# Mutating an antibody Fv against UhpA

The target was the transcriptional regulatory protein UhpA from Gammaproteobacteria.

Target sequence: MIKVVLIDDHIIVRSGFAQLLSLEEDMVVMGEFGSAKETRQKLPHTKADVCIIDISMPDESGLELLKSIPSGIHCIMLSVNDSEIVVKKLWSKVQKAI

Starting heavy chain (HC) and light chain (LC), each numbered sequentially: VH: DVQLQESGPSLVKPSQTLSLTCSVTGDSISSYAWSWIRKFPGNRLEYMGYVVLYRRTYYNPSLKSRISITRDTSKNQYYLDLNSVTTEDTATYYCANFALDYWGQGTLVTVSA VL: DIVLTQSPATLSVTPGNSVSLSCRASQSISNDLHWYQQKSHESPRLLIKYASELASGIPSRFSGSGSGTDFTLSINSVETEDFGMYFCQQDNLSPDTFGGGTKLEIK

Modelled complex:
């Protein structure tokens, strides 16, 4: 069971990814965070295997947040231009990260 | 700070359903996956199961036919239902986050005729 | 299920002395072994995560070691507030399981 956390300030986009990922029997969405600050505070309390991080966040870039994520957690970055193709690609990348 | 509080009856009769509520304050229930754990007389701890944001659950196989864990995001609560209880289900019941680093204070449930 | 065997079941110690508590897993669980303290009428309190990482707010007199199947919780210079139950817990393989506990009591 792959434990996934989603980090994206766009609630509708984040919820859409979470619902698609929840269809996969080997994945589970453990939490959702909307900012880099929230992520730093809460991520240690999730036991996440994988973080899916949106690059474009208003308080801090997802790339800056990535620098503070523990090395034991696999990170997958999303760009603002990666819609339905990103979801399929993301699913493949998450499966390979395990 | 995240705080969890169990609530429900302290006495349940055999064959009935044990129903408990965990109220979460200080954070959204969407931040974590949430667990139920129980401690039997004699200090034996049992992990019962968890529920995640999108209706996925995990139940300990020892309880699978009897247990249901659900959540209500609008109330910031999640719930335990344990069906067909016996005196062997007498325990202190704890709610906790999945990582087991936030715990409620526990509620003793006695199953007695 | 992974069985965690804690020893000793009871450990009597004079405050100021140091102790070690053992937890043995029935198969390798890597470093996915965590330690909890539970005092009377309280909920469990996380002390050590991932075998050796001190949890936030826990005094440095607590430490953990081990990997695979054999794990140790050490308390240097036991204080009176340290008396109570200690449990190990694993989350390497579902379901999570707990050890039977070690009671630390005043000698």
């Amino acid at each position: 069971m792959i434990k996934v956390v989603l980090i994206d300030d766009h609630i509708i986009v984040r919820s859409g990814f979470a619902q698609l990922l929840s269809l996969e029997e080997d994945m589970v969405v453990m939490g959702e965070f909307g900012s880099a600050k929230e992520t730093r505070q809460k991520l240690p309390h999730t036991k996440a295997d994988v973080c899916i991080i949106d690059i474009s966040m208003p308080d801090e870039s997802g790339l800056e947040l990535l620098k503070s994520i523990p090395s034991g957690i696999h990170c997958i970055m999303l760009s603002v231009n990666d819609s339905e193709i990103v979801v399929k690609k993301l699913w493949s990348k998450v499966q390979k990260a395990i | 700070d995240v705080q969890l509080q169990e609530s429900g009856p302290s006495l349940v009769k055999p064959s009935q359903t044990l129903s408990l509520t965990c109220s979460v304050t200080g954070d959204s229930i969407s931040s974590y996956a949430w667990s139920w754990i129980r401690k039997f007389p004699g200090n034996r701890l049992e992990y019962m199961g968890y529920v995640v944001l999108y209706r996925r659950t995990y139940y300990n196989p020892s309880l699978k036919s009897r247990i249901s864990i659900t959540r209500d995001t609008s109330k910031n609560q999640y719930y335990l239902d344990l069906n067909s209880v016996t005196t062997e289900d007498t325990a202190t019941y704890y709610c906790a986050n999945f990582a087991l680093d936030y715990w409620g204070q526990g509620t003793l449930v006695t199953v007695s005729a | 299920d992974i069985v965690l065997t804690q020893s000793p079941a009871t450990l009597s110690v004079t405050p100021g002395n140091s102790v070690s508590l053992s937890c043995r897993a029935s198969q390798s669980i890597s470093n996915d072994l965590h330690w909890y303290q539970q005092k009377s009428h309280e909920s469990p309190r996380l002390l050590i995560k991932y075998a050796s990482e001190l949890a936030s707010g826990i005094p440095s007199r607590f430490s953990g070691s081990g990997s695979g199947t054999d794990f140790t919780l050490s308390i240097n210079s036991v204080e009176t507030e340290d008396f109570g139950m200690y449990f190990c817990q694993q989350d390497n393989l579902s379901p999570d399981t707990f050890g039977g506990g070690t009671k630390l009591e005043i000698k």

All structures and effects were computed, with nothing measured in the lab.

## Round 1

HC Arg56Ile + HC Ala99Asp + LC Asp96Phe greatly reduced predicted binding, leaving the starting design as the running best. HC Arg56 had hydrogen-bonded to the backbone of target Glu24, Glu25 and Met27, which an isoleucine side chain cannot do. HC Ala99 had rested against target His45 and Lys47, while LC Asp96 had no consistent partner. The mutant could not be placed reliably, so its contacts were unknown.

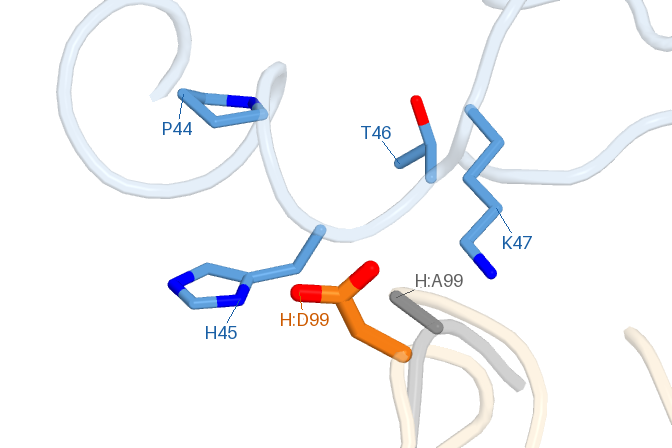
HC Ala99Asp (old side chain gray, new orange) beside target His45 and Lys47 (blue). Dashes in these pictures mark polar contacts in a single prediction; the discussion ignores those that don't recur across predictions.

## Round 2

The predicted effect of HC Leu53Val + HC Ala99Asp + LC Glu53Thr was strongly negative. HC Leu53 had leaned on target Glu32, and LC Glu53 had made no lasting contact. No dependable complex emerged. Suspicion fell on HC Ala99Asp, shared with round 1.

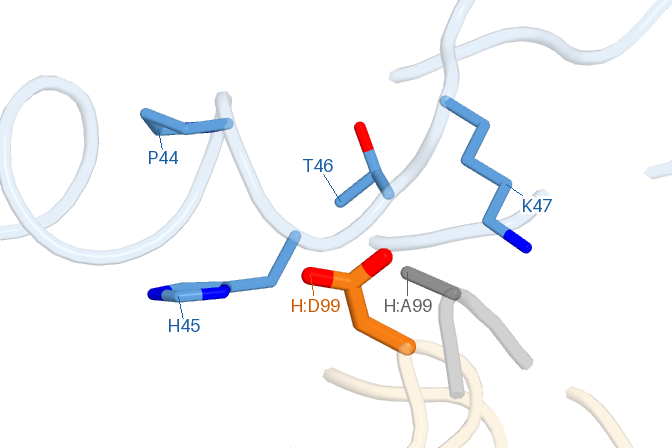
HC Ala99Asp at the target loop from Pro44 to Lys47.

## Round 3

With HC Ser31Thr + HC Tyr32Phe + HC Leu53Val, the modelled interface deteriorated. HC Thr31 traded a hydrogen bond to target Lys42 for packing against it and Phe33, plus a backbone bond to Glu32. HC Phe32 kept target Thr46 but lost Lys42 and His45, and HC Val53 only grazed target Glu32. Their separate costs were unresolved.

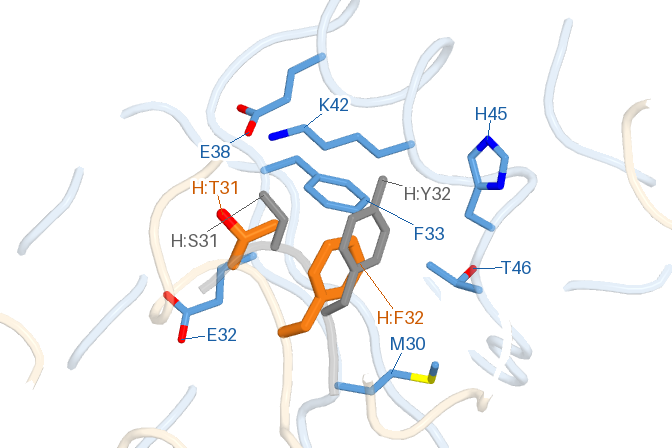
HC Ser31Thr + HC Tyr32Phe with target Phe33, Lys42, His45 and Thr46.

## Round 4

HC Ser31Thr alone was predicted to bind worse. In CDR-H1, the serine's hydrogen bond to target Lys42 gave way to simple packing, and HC Asp27 stopped packing against that lysine. The added methyl group may have disturbed this polar arrangement.

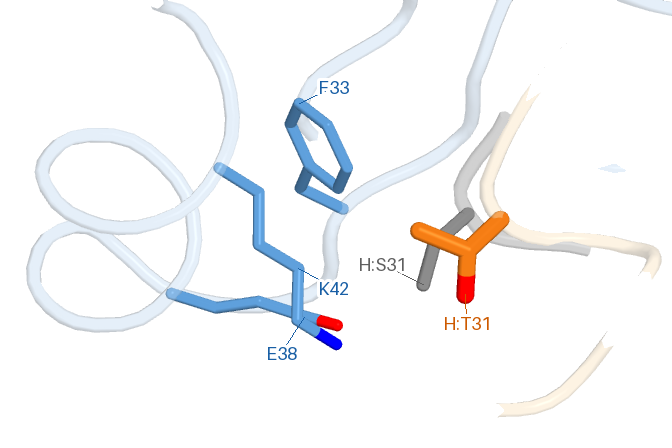
HC Ser31Thr near target Phe33, Glu38 and Lys42.

## Round 5

HC Ser31Thr + HC Tyr54Phe + HC Ala99Asp sharply reduced predicted binding. HC Tyr54, in CDR-H2, had lain against target Ala18, Gln19, Val29 and Glu32, hydrogen-bonding to the last. Phenylalanine lacks the hydroxyl for that bond, but the mutant's placement was too uncertain to interpret.

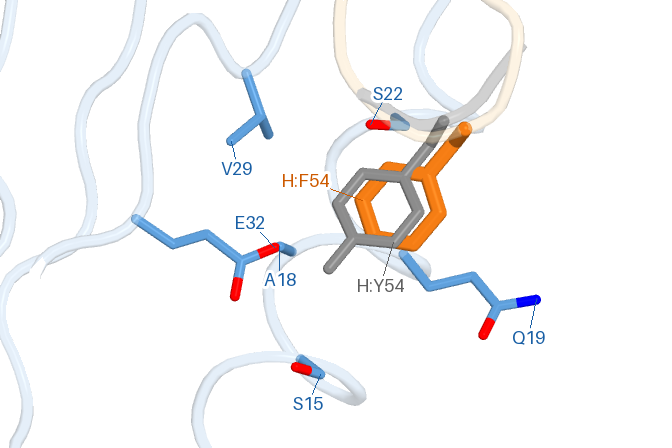
HC Tyr54Phe among target Ala18, Gln19, Val29 and Glu32.

## Round 6

HC Tyr50Phe + HC Asn97Asp + HC Ala99Val was predicted to bind far worse, and yielded no trustworthy arrangement. HC Tyr50 had lacked a regular partner, whereas HC Asn97 had hydrogen-bonded to the backbone of target His45. Aspartate may have removed a needed donor, or valine may have crowded the same target loop.

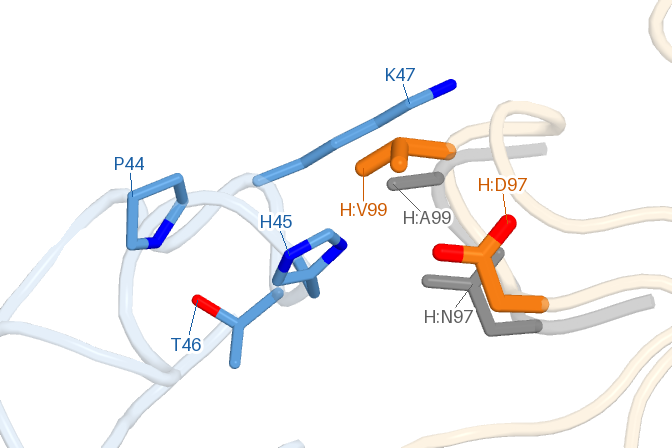
HC Asn97Asp + HC Ala99Val beside target His45, Thr46 and Lys47.

## Round 7

On its own, HC Ala99Asp had a strongly negative predicted effect. This CDR-H3 aspartate still touched target His45 and Lys47 and even hydrogen-bonded to the histidine. However, HC Asn97 lost its bond to the His45 backbone, and packing disappeared between HC Ala33 and target Met30 and between HC Asp27 and target Lys42. Fitting a larger, charged group here probably cost more than the new contacts returned.

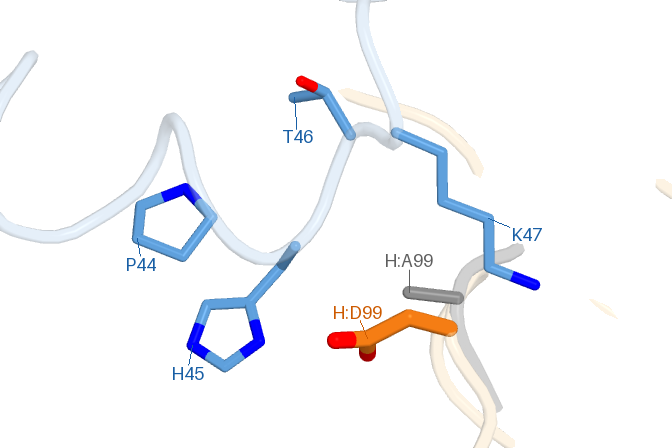
HC Ala99Asp with target Pro44, His45, Thr46 and Lys47.

## Round 8

The modelled interface deteriorated with HC Tyr32Phe + HC Tyr54Phe + LC Tyr50Leu. HC Phe32 exchanged target His45 for Phe33. HC Phe54 lost target Val29 and Glu32, touching only the helix at Ser15, Ala18 and Gln19. LC Leu50 gave up a faint contact with target Lys47. The missing Glu32 hydrogen bond was one plausible cause.

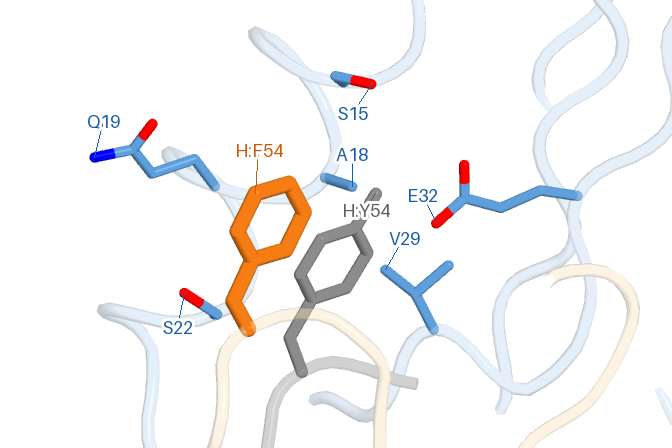
HC Tyr54Phe with target Ser15, Ala18, Gln19 and Glu32.

## Round 9

After HC Ser31Thr + HC Val52Asn + LC Ser94Leu, predicted binding was essentially unchanged, and the mutations were not kept. HC Thr31 again lost the bond to target Lys42. HC Asn52 swapped packing against target Val28 for a hydrogen bond to the Val29 backbone, and LC Leu94 reached target Met1. These gains may have offset the threonine's cost.

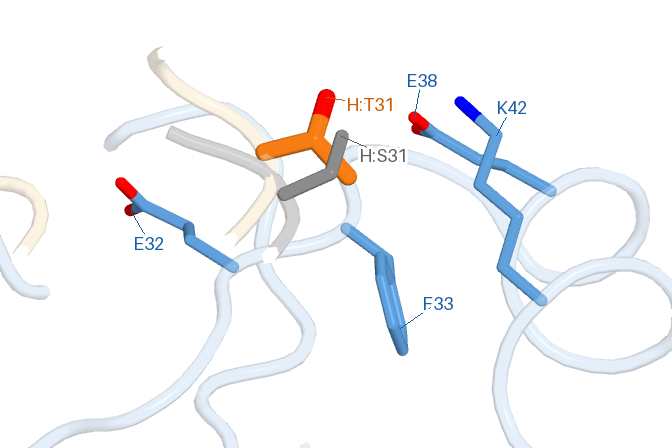
HC Ser31Thr beside target Glu32, Phe33 and Lys42.

## Round 10

Predicted binding was greatly reduced by HC Ser31Thr + HC Tyr32Phe + HC Ala99Asp. The original residues had engaged target Lys42 and the His45 to Lys47 loop; their replacements could not be located with confidence. Given round 7, the aspartate could have sufficed to cause the drop.

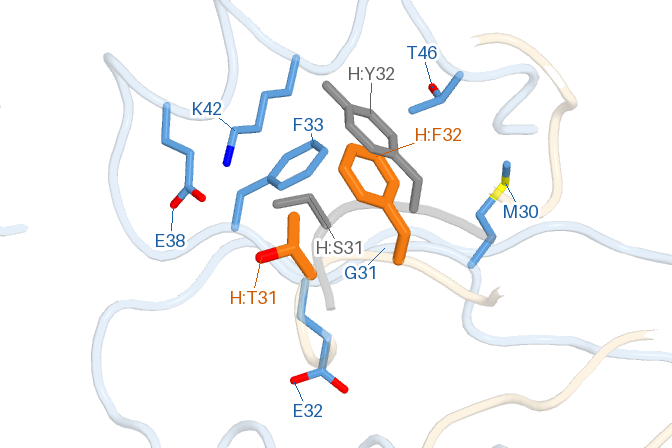
HC Ser31Thr + HC Tyr32Phe near target Glu32, Phe33, Lys42 and Thr46.

## Round 11

Taken singly, HC Leu53Val had a negative predicted effect. Leucine had packed against target Glu32, which valine scarcely reached. A new hydrogen bond from HC Tyr54 to target Ser15 did not compensate, suggesting that side-chain length mattered here.

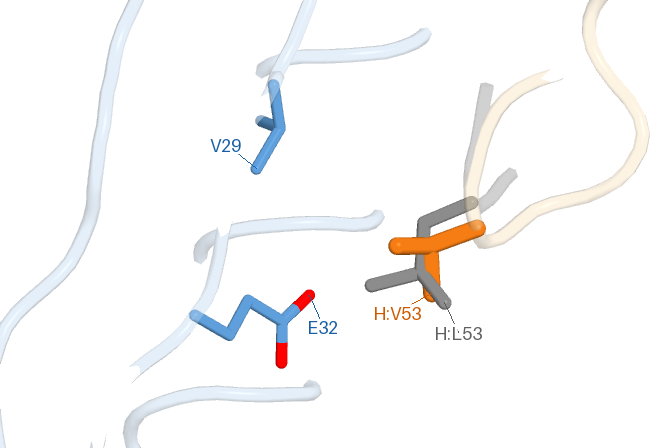
HC Leu53Val with target Val29 and Glu32.

## Round 12

HC Tyr54Phe by itself was predicted to bind worse. The ring stayed against target Ala18 and Gln19 but lost Val29 and Glu32. With only a hydroxyl removed, its hydrogen bond to Glu32 seemed to be what had held the ring near the target's strands.

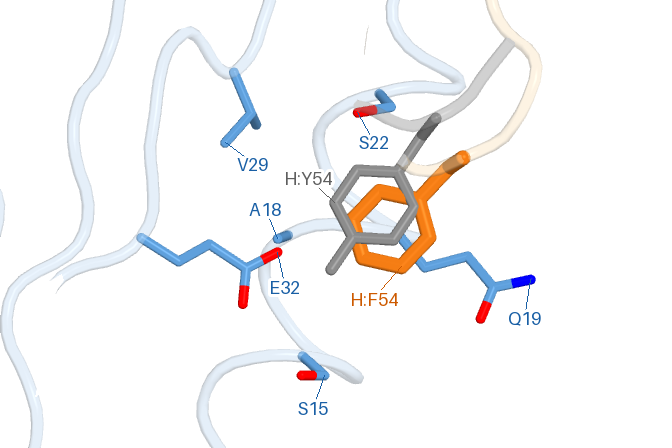
HC Tyr54Phe near target Ala18, Gln19, Val29 and Glu32.

## Round 13

HC Asp27Ser + HC Tyr32Leu + HC Tyr54Trp reduced predicted binding. HC Ser27 replaced a salt bridge to target Lys42 with a hydrogen bond. HC Leu32 touched target Phe33 in place of Lys42, His45 and Thr46. HC Trp54 lost target Val29 but preserved the Glu32 bond, so the CDR-H1 losses may have been responsible, although tryptophan was not tested alone.

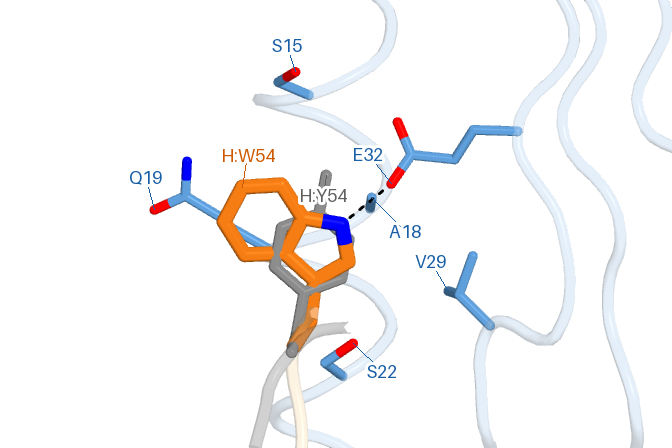
HC Tyr54Trp among target Ser15, Ala18, Gln19 and Glu32.

## Round 14

With HC Leu53Val + HC Arg56Ile + HC Asp101Tyr, the modelled interface deteriorated severely. HC Ile56 touched target Ser22 but forfeited the arginine's bonds to the backbone of Glu24, Glu25 and Met27. HC Val53 again fell short of firm contact with target Glu32, and HC Tyr101 met target His45 without the aspartate's hydrogen bond. The drop exceeded that of valine alone, plausibly because the arginine anchor was gone.

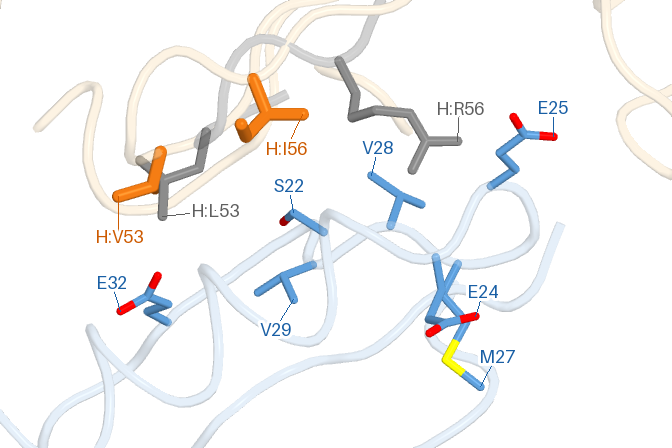
HC Leu53Val + HC Arg56Ile with target Ser22, Glu24, Glu25, Met27 and Glu32.

## Round 15

For HC Tyr54Met, the predicted effect was negative. Methionine lay against target Gln19 and Ser22, abandoning Ala18, Val29 and Glu32. A flexible, nonpolar chain apparently could not replace a ring bearing a hydrogen-bond donor.

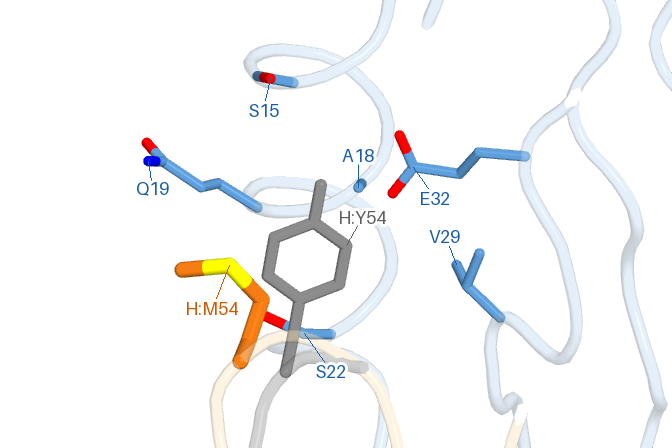
HC Tyr54Met near target Gln19, Ser22 and Glu32.

## Round 16

HC Val52Thr improved predicted binding, and this design became the running best. Threonine, shaped like valine but more polar, kept the contact with target Val28. Nearby, HC Leu53 gained target Gly31 and HC Arg56 gained target Val28, while HC Tyr54 lost target Gln19. The threonine's own contacts did not explain the gain; CDR-H2 may have settled more closely.

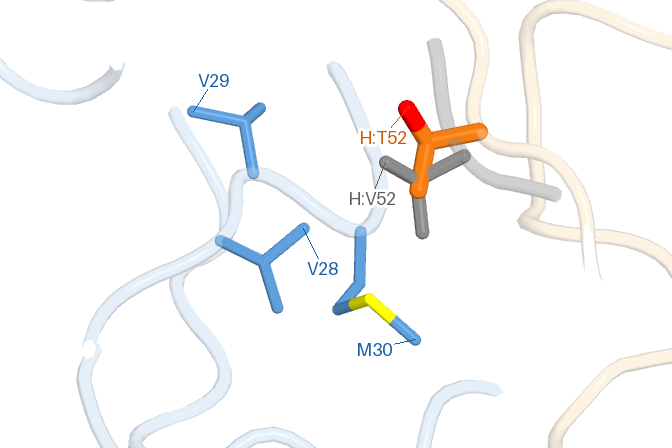
HC Val52Thr beside target Val28, Val29 and Met30.

## Round 17

Added to that design, HC Tyr32Phe + HC Asp101Tyr + LC Asn92Arg had a positive predicted effect and was carried forward. HC Phe32 exchanged target His45 for Phe33 while keeping Lys42 and Thr46. HC Tyr101 both packed against and hydrogen-bonded to target His45, as the aspartate had. LC Arg92 merely brushed target Met1, where asparagine had no stable contact.

Elsewhere, HC Ser31 gained a backbone bond to target Glu32, and HC Tyr50 and HC Phe98 reached target Val28, though CDR-H3 lost some packing at His45 and Lys47. Added aromatic packing may have helped, but no single mutation could be credited, and both HC mutations had appeared in poorer combinations.

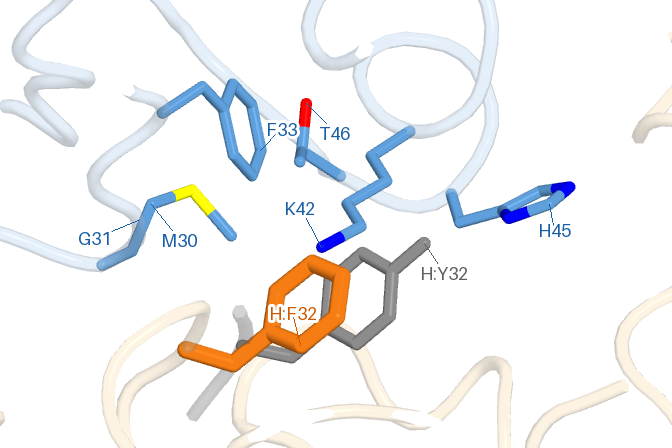
HC Tyr32Phe among target Phe33, Lys42, His45 and Thr46.

## The resulting design

The overall best carried HC Tyr32Phe + HC Val52Thr + HC Asp101Tyr + LC Asn92Arg. It was predicted to bind better than the start, with moderate confidence in its interface.

Final sequences: VH: DVQLQESGPSLVKPSQTLSLTCSVTGDSISSFAWSWIRKFPGNRLEYMGYVTLYRRTYYNPSLKSRISITRDTSKNQYYLDLNSVTTEDTATYYCANFALYYWGQGTLVTVSA VL: DIVLTQSPATLSVTPGNSVSLSCRASQSISNDLHWYQQKSHESPRLLIKYASELASGIPSRFSGSGSGTDFTLSINSVETEDFGMYFCQQDRLSPDTFGGGTKLEIK

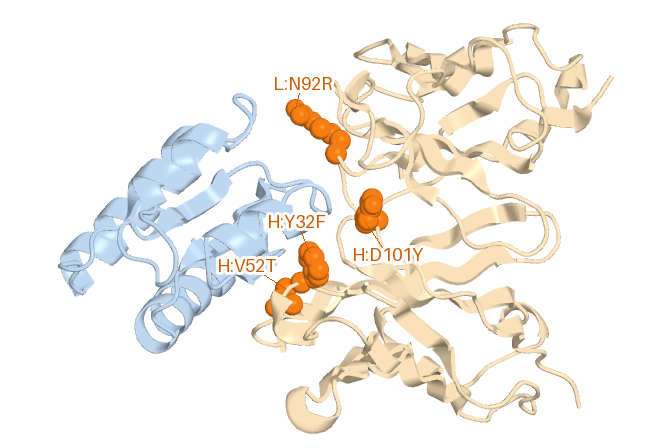
The final complex, with the target pale blue, the binder pale orange and the mutated side chains as orange spheres.

## What the predictions favored

Along the target's Val28 to Phe33 stretch, the predictions favored backbone pairing through HC Ser31 and HC Ala33, surrounded by aromatic rings at HC 32, 50 and 98. In CDR-H2 they preferred threonine at 52, leucine's reach at 53 and a ring able to donate a hydrogen bond to target Glu32 at 54. HC Arg56 appeared to anchor the Glu24 to Met27 backbone, though it was never replaced alone.

The target's lysines and histidine took mostly polar partners in the model. Lys42 met HC Asp27 and HC Ser31, and His45 bonded to HC Asn97, Tyr101 and Tyr102. Lys47 bonded to LC Tyr36 and Gln89, while Lys3 paired with LC Asp91.

Above all, the predictions favored keeping the small alanine at HC 99 and avoiding aspartate there, despite the neighboring target Lys47. They also favored avoiding threonine at HC 31, valine at HC 53, and phenylalanine or methionine at HC 54.